Substitutions in an antibody Fv directed at a Porphyromonas somerae glycosyltransferase

A helical lysine marks this site on a glycosyltransferase family 2 protein from Porphyromonas somerae, which also takes in a neighbouring strand and loops. All structures and effects on binding described here come from computation, not from experiment.

Target sequence, possibly a single domain: MVKSTNRMNTTKLLSIIIPAYNVAPYIGKCLDSCLNQDIPHEHYEIIVVDDGSKDDTALVVKQYCNEYPNISYHYQETVAHSSLGVLV

Starting Fv: VH: QVQLVQSGAEVKKPGASVKVSCKASGYDFNSYFMQWVRQAPGQGLEWMGEIKPGRVVGEYTENFKDRVTMTRDTSTSTVYMELSSLRSEDTAVYYCAREIVTRNLYAYFDVWGQGTLVTVSS VL: DIQMTQSPSSLSASVGDRVTITCGASENINNKLNWYQQKPGKAPKLLIYGASNLADGVPSRFSGSGSGTDFTLTISSLQPEDFATYYCQNYYGYPRTFGQGTKVEIK

Predicted complex (target, then binder):
């Protein structure tokens, strides 16, 4: 019996969603903590949702994305406080 | 040597879609964001958006977010930019470019594709 | 969106001239500015990153300065291969924005 896993097209991954706004000094430590898990990185993802930061938040996160394939970055224009908590 | 090679020129009618490819070589394709920039004839550069490595949701400017889709194929190290509902003002050269983000938080487009001319005419 | 305004839009100069191009940002972008060179029919090429850092392989006659909202690209002694259009680029957040370009032509 052959077992196959499609990492690109399934939703079986654990997703850690991090809302961010002007957190350049702190987001690196937050990402380090999320990466230091007892789970192989290919089994979960970390998604930073940037709510329109005006500091280096985007650059810090994208530097992490360069090193860790399981980290994603999503920028959105500043919106009302009804922000999303989950991304697909 | 790092290279980005784009698909060839296209002629489209208004209302059609175009899908431009950008094939990367010479580096770890999944490690760097890919950017898309267009340039209408005689005009400046306009940033369209980017696609992230891994499981990626593209980021687009307000002008394009309803009409642009960016995808990738890691097996061929290729990104795609598809622009739908084409208009004559979409006539431009479309560039892909690799972005470097350094530990010192510099970010720049260090390698560019050769450009793809898309002509939209009735 | 942060608007980038270059001055002048075009200039004519002779080989050996000192050329100065300015780029103004509509908001403080700290040092988050790059300069690109584009020759006709070619893709842009990075010259300066982070306002003042010379990219690899770029001749030392190019230099950049400024921070905040006011930035300058200088070519200390113009060479024949420097006739091109120059663009500044803001990378402070989103979206990325470019200046409208400065065309440097031979006199």

Numbering is sequential along each chain. Antibody residues are labelled heavy or light, and unlabelled residues belong to the target. The lysine, Lys62, initially forms salt bridges with heavy Glu50 and heavy Glu99. Each variant is compared with the parent, the best design up to that point.

(1) Heavy p.Ser31Arg replaces a CDR-H1 serine that only grazes Cys65 and Asn66. Predicted binding is stronger, and this variant becomes the parent. The pose shifts, and heavy Arg31 lies against Asn66, hydrogen-bonding to its backbone. This hold on the helix end apparently outweighs the contacts that heavy Glu59 loses with His74 and Tyr75.

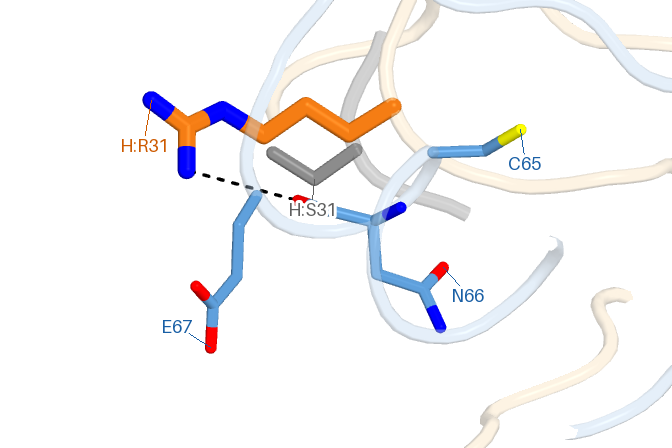
Heavy p.Ser31Arg near Cys65, Asn66 and Glu67, with the old side chain gray, the new one orange and target residues blue. In every panel, a dashed line is a polar contact in that particular model; the description keeps to bonds found in a majority of the models.

(2) Heavy p.Asn30Leu/light p.Asn30Met alters CDR-H1 and CDR-L1 asparagines that brush Pro69 and Asp56, respectively. The modelled interaction is essentially unchanged, and the parent stays. The pose moves, but neither hydrophobic side chain finds a steady partner, suggesting that both positions are peripheral.

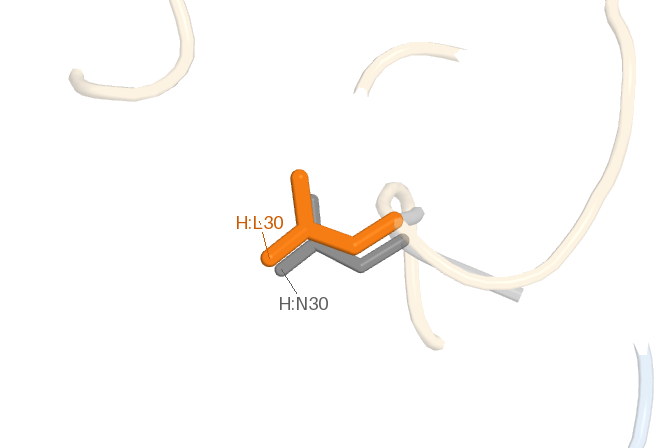
Heavy p.Asn30Leu, with no target residue close enough to draw.

(3) Light p.Tyr94Glu removes a CDR-L3 tyrosine that hydrogen-bonds to Lys62 and rests against Tyr73 and Tyr75. A large predicted loss follows. Light Glu94 forms a salt bridge with Lys62 and retains Tyr75, but loses Tyr73. Another acid beside a lysine already paired with glutamates may not repay the cost of shedding its water.

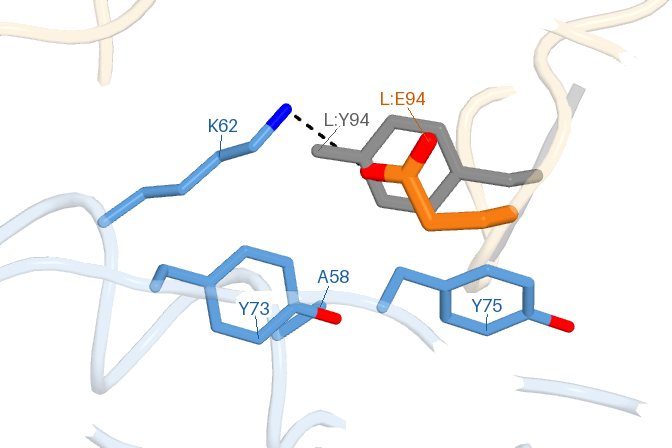
Light p.Tyr94Glu with Ala58, Lys62, Tyr73 and Tyr75.

(4) Heavy p.Thr102Asn changes a CDR-H3 residue in marginal contact with Gln63. Predicted binding holds level, so the substitution is not kept. The backbone of heavy Asn102 hydrogen-bonds to Gln63, while heavy Arg103 loses its salt bridge with Glu67; these changes may cancel.

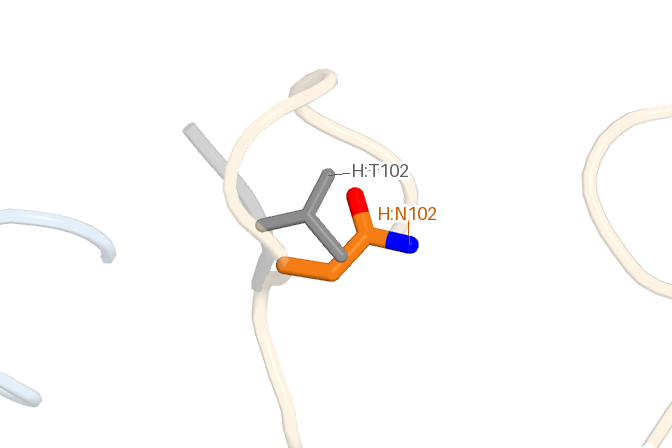
Heavy p.Thr102Asn, with no target residue within drawing range.

(5) Heavy p.Leu105Phe/light p.Tyr94Asp replaces the CDR-H3 leucine covering Asp56, Leu59 and Val60, along with the tyrosine at Lys62, Tyr73 and Tyr75. The modelled interaction gets much weaker. In a shifted pose, heavy Phe105 trades Asp56 for Gln63, and light Asp94 makes no lasting contact. Variant 3 casts suspicion on the acid, although the phenylalanine may contribute.

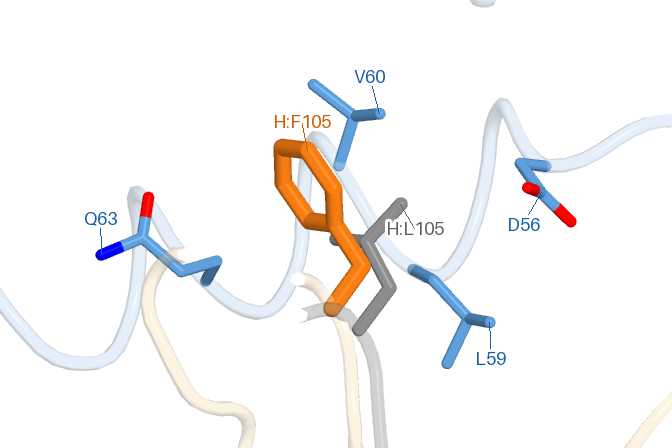
Heavy p.Leu105Phe with Asp56, Leu59, Val60 and Gln63.

(6) Heavy p.Arg31Gly/heavy p.Arg103Ser removes the arginine bound to Asn66 and the CDR-H3 arginine that touches Gln63 and pairs with Glu67. Predicted binding is far weaker. Neither small replacement keeps hold of the target, and heavy Val101 leaves Leu59 as the pose moves. Reach to this end of the helix probably matters, but the two effects cannot be separated.

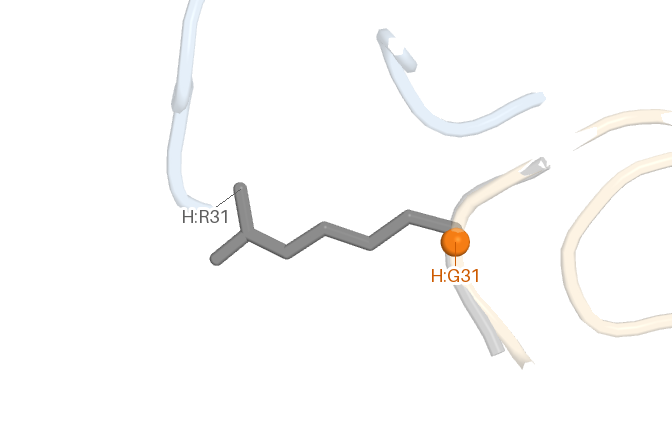
Heavy p.Arg31Gly, with the old binder laid onto the new pose and no target residue near enough to draw.

(7) Heavy p.Gly54Leu/heavy p.Thr102Ala changes a CDR-H2 glycine skimming Pro69 and the threonine skimming Gln63. The result is a predicted loss. Heavy Leu54 gains no stable contact, heavy Ala102 remains marginal, and the pose shifts. The contacts do not explain the loss, though the loop may need glycine's flexibility.

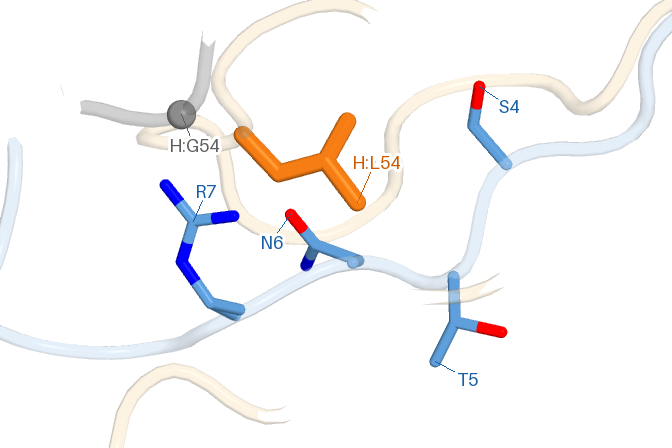
Heavy p.Gly54Leu with Ser4, Thr5, Asn6 and Arg7.

(8) Heavy p.Tyr32Val replaces the CDR-H1 ring lying against Asn66. The modelled interaction weakens sharply. Heavy Val32 scarcely reaches Asn66, and new CDR-H2 contacts with Cys65, Ser72 and Tyr73 in the altered pose do not compensate. The broad ring probably helps seat CDR-H1 on the helix.

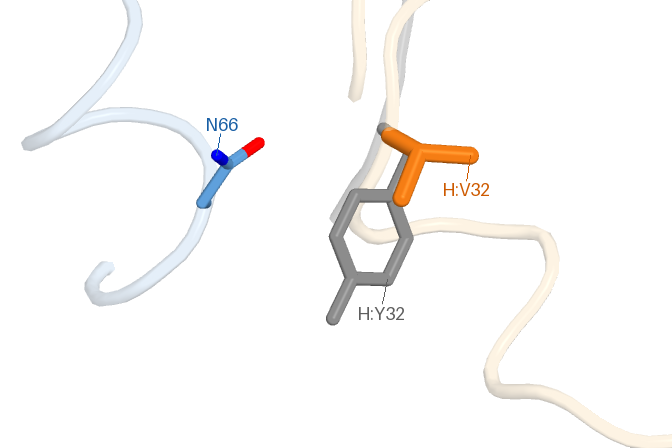
Heavy p.Tyr32Val beside Asn66.

(9) Heavy p.Lys52His/light p.Tyr94Arg exchanges a CDR-H2 lysine resting on Ser72 and the tyrosine contacting Lys62, Tyr73 and Tyr75. The pair gives a predicted gain and is carried forward in the new parent. The pose adjusts, with heavy His52 against Cys65 and Ser72 and light Arg94 against Tyr75. Histidine may fit well between helix and strand, and arginine suits an aromatic neighbour, but neither can be credited alone.

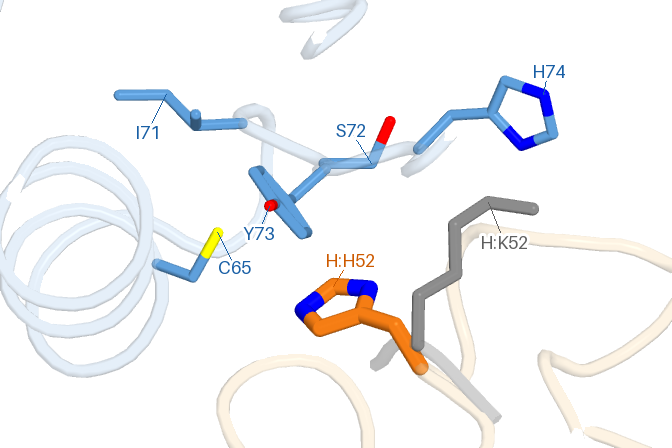
Heavy p.Lys52His with Cys65, Ile71, Ser72, Tyr73 and His74.

(10) Heavy p.Phe33Glu/heavy p.Arg55Lys replaces a CDR-H1 ring packed against Lys62 and Tyr73 and a CDR-H2 arginine loosely touching Tyr73 and His74. Predicted binding is much weaker. Heavy Glu33 forms a salt bridge with Lys62 but gives up Tyr73, while heavy Lys55 hydrogen-bonds to His74. The pose shifts, and the added polar bonds seem a poor exchange for aromatic packing.

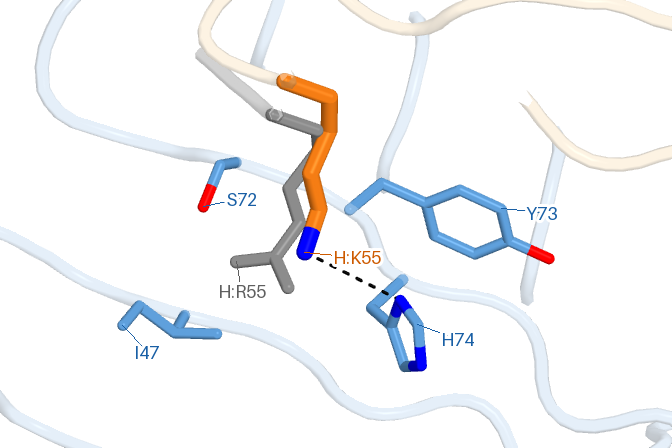
Heavy p.Arg55Lys with Ile47, Ser72, Tyr73 and His74.

(11) Light p.Tyr92Gly/light p.Arg94Leu alters a CDR-L3 tyrosine now only brushing Lys54 and the arginine on Tyr75. There is no appreciable predicted change, and the parent is retained. Light Gly92 has no steady contact, while light Leu94 still meets Tyr75. Packing there apparently does not require a positive charge.

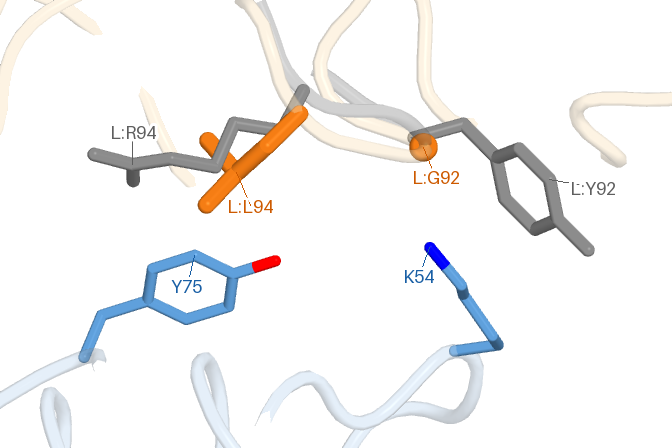
Light p.Arg94Leu/light p.Tyr92Gly with Lys54 and Tyr75.

(12) Heavy p.Glu50Met/heavy p.Glu99Asn neutralises the CDR-H2 and CDR-H3 glutamates paired with Lys62. The predicted loss is large. The variant cannot be placed reliably on the target, so its contacts are unknown. The acidic pair plausibly anchors the complex, though their individual shares are unresolved.

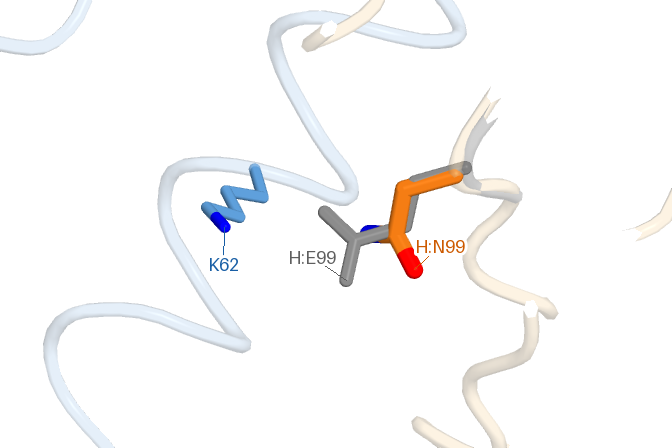
Heavy p.Glu99Asn near Lys62, with the variant laid onto the parent's pose.

(13) Heavy p.Phe33Ser/light p.Arg94Leu replaces the ring against Lys62 and Tyr73 and the arginine against Tyr75. The modelled interaction gets considerably weaker. Heavy Ser33 falls out of steady contact, whereas light Leu94 keeps Tyr75. Since that leucine is tolerated in variant 11, the missing phenylalanine is the likelier cause.

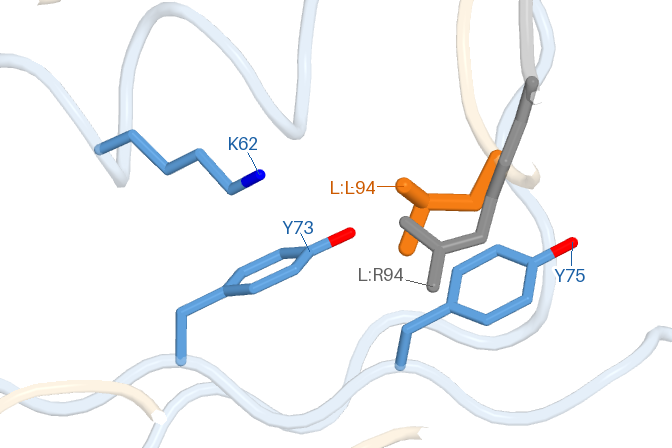
Light p.Arg94Leu with Lys62, Tyr73 and Tyr75.

(14) Heavy p.Pro53Lys/light p.Pro95Ser replaces prolines in CDR-H2 and CDR-L3, neither in regular contact with the target. Predicted binding is stronger, making this the parent. Heavy Lys53 hydrogen-bonds to the Pro69 backbone and lies against Ser72. Light Ser95 remains unengaged, but light Arg94 gains Ala58 and heavy Phe33 regains Cys65. Both the lysine's reach and greater loop freedom could contribute.

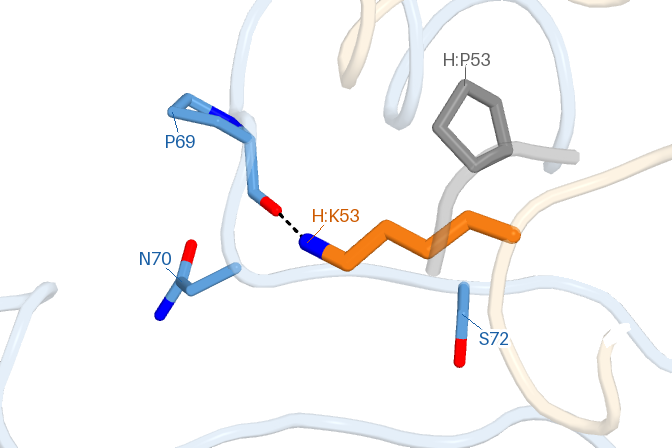
Heavy p.Pro53Lys with Pro69, Asn70 and Ser72.

(15) Heavy p.Glu50Lys reverses the charge of a salt-bridge partner of Lys62. A large predicted loss results. Heavy Lys50 sits close to Lys62, and light Arg94 leaves Ala58. Repulsion replacing attraction is the likely explanation, consistent with variant 12.

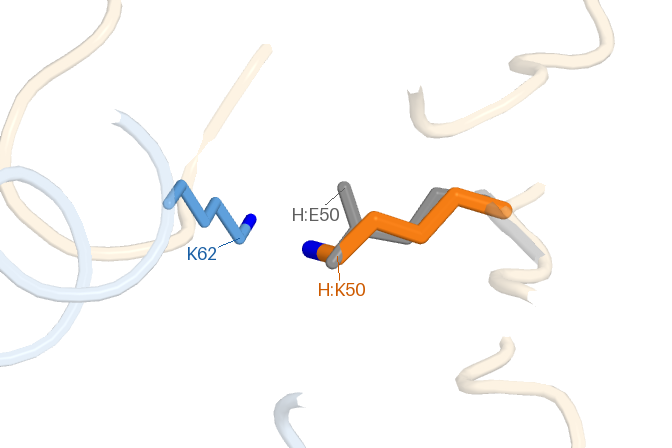
Heavy p.Glu50Lys beside Lys62.

(16) Heavy p.Tyr32Ser/heavy p.Phe33Val removes adjacent rings, the first on Asn66 and the second on Lys62, Cys65 and Tyr73. Predicted binding is far weaker. Heavy Ser32 disengages, heavy Val33 keeps only Lys62, and the backbones of heavy Arg31 and heavy Val101 lose their hydrogen bonds to Asn66. The rings may therefore also position their neighbours.

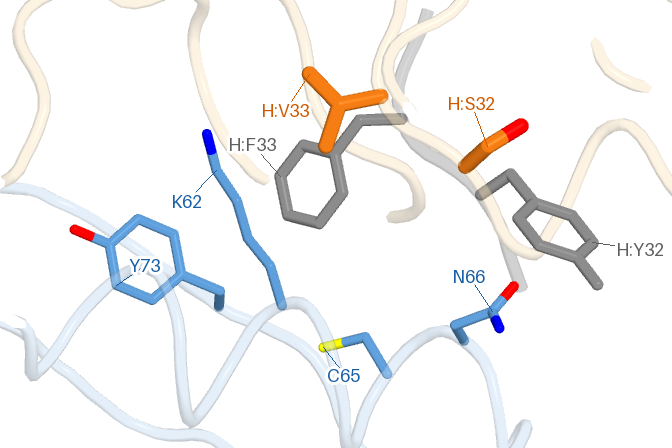
Heavy p.Phe33Val/heavy p.Tyr32Ser with Lys62, Cys65, Asn66 and Tyr73.

(17) Heavy p.Ile100Thr/heavy p.Arg103Lys changes a CDR-H3 isoleucine at the edge of Asn66 and the arginine paired with Glu67. The modelled interaction stays about the same, and the parent stands. Heavy Thr100 remains marginal and heavy Lys103 preserves the salt bridge, suggesting that either long basic side chain serves.

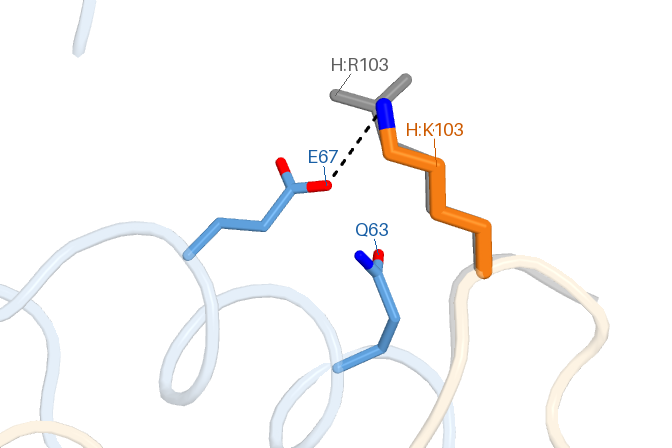
Heavy p.Arg103Lys with Gln63 and Glu67.

The best design is variant 14, which carries heavy p.Ser31Arg/heavy p.Lys52His/heavy p.Pro53Lys/light p.Tyr94Arg/light p.Pro95Ser. Its predicted binding is much stronger than that of the starting Fv, and its interface is modelled with confidence.

Final Fv: VH: QVQLVQSGAEVKKPGASVKVSCKASGYDFNRYFMQWVRQAPGQGLEWMGEIHKGRVVGEYTENFKDRVTMTRDTSTSTVYMELSSLRSEDTAVYYCAREIVTRNLYAYFDVWGQGTLVTVSS VL: DIQMTQSPSSLSASVGDRVTITCGASENINNKLNWYQQKPGKAPKLLIYGASNLADGVPSRFSGSGSGTDFTLTISSLQPEDFATYYCQNYYGRSRTFGQGTKVEIK

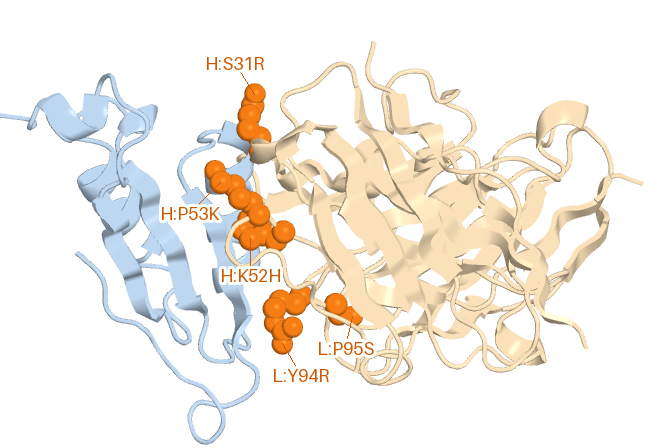
The final complex, with the target pale blue, the binder pale orange and side chains that differ from the start as orange spheres.

For this target, the predictions favor acidic side chains at heavy 50 and 99 to meet Lys62, and aromatic rings at heavy 32 and 33 to cover Asn66, Lys62, Cys65 and Tyr73. They also favor arginine at heavy 31 against Asn66 and a long basic residue at heavy 103 facing Glu67. Histidine at heavy 52 and lysine at heavy 53 suit the strand and its preceding loop, though each is tested only alongside another substitution. Light 94 accepts arginine or leucine against Tyr75. Heavy Val101 and heavy Leu105 cover the helix around Leu59, and light Lys32 pairs with Asp56, but none is varied alone.

The predictions argue against neutralising the glutamate pair, placing a positive charge at heavy 50, or shrinking the CDR-H1 rings. They also disfavor acids at light 94 or heavy 33, even when these form a salt bridge with Lys62.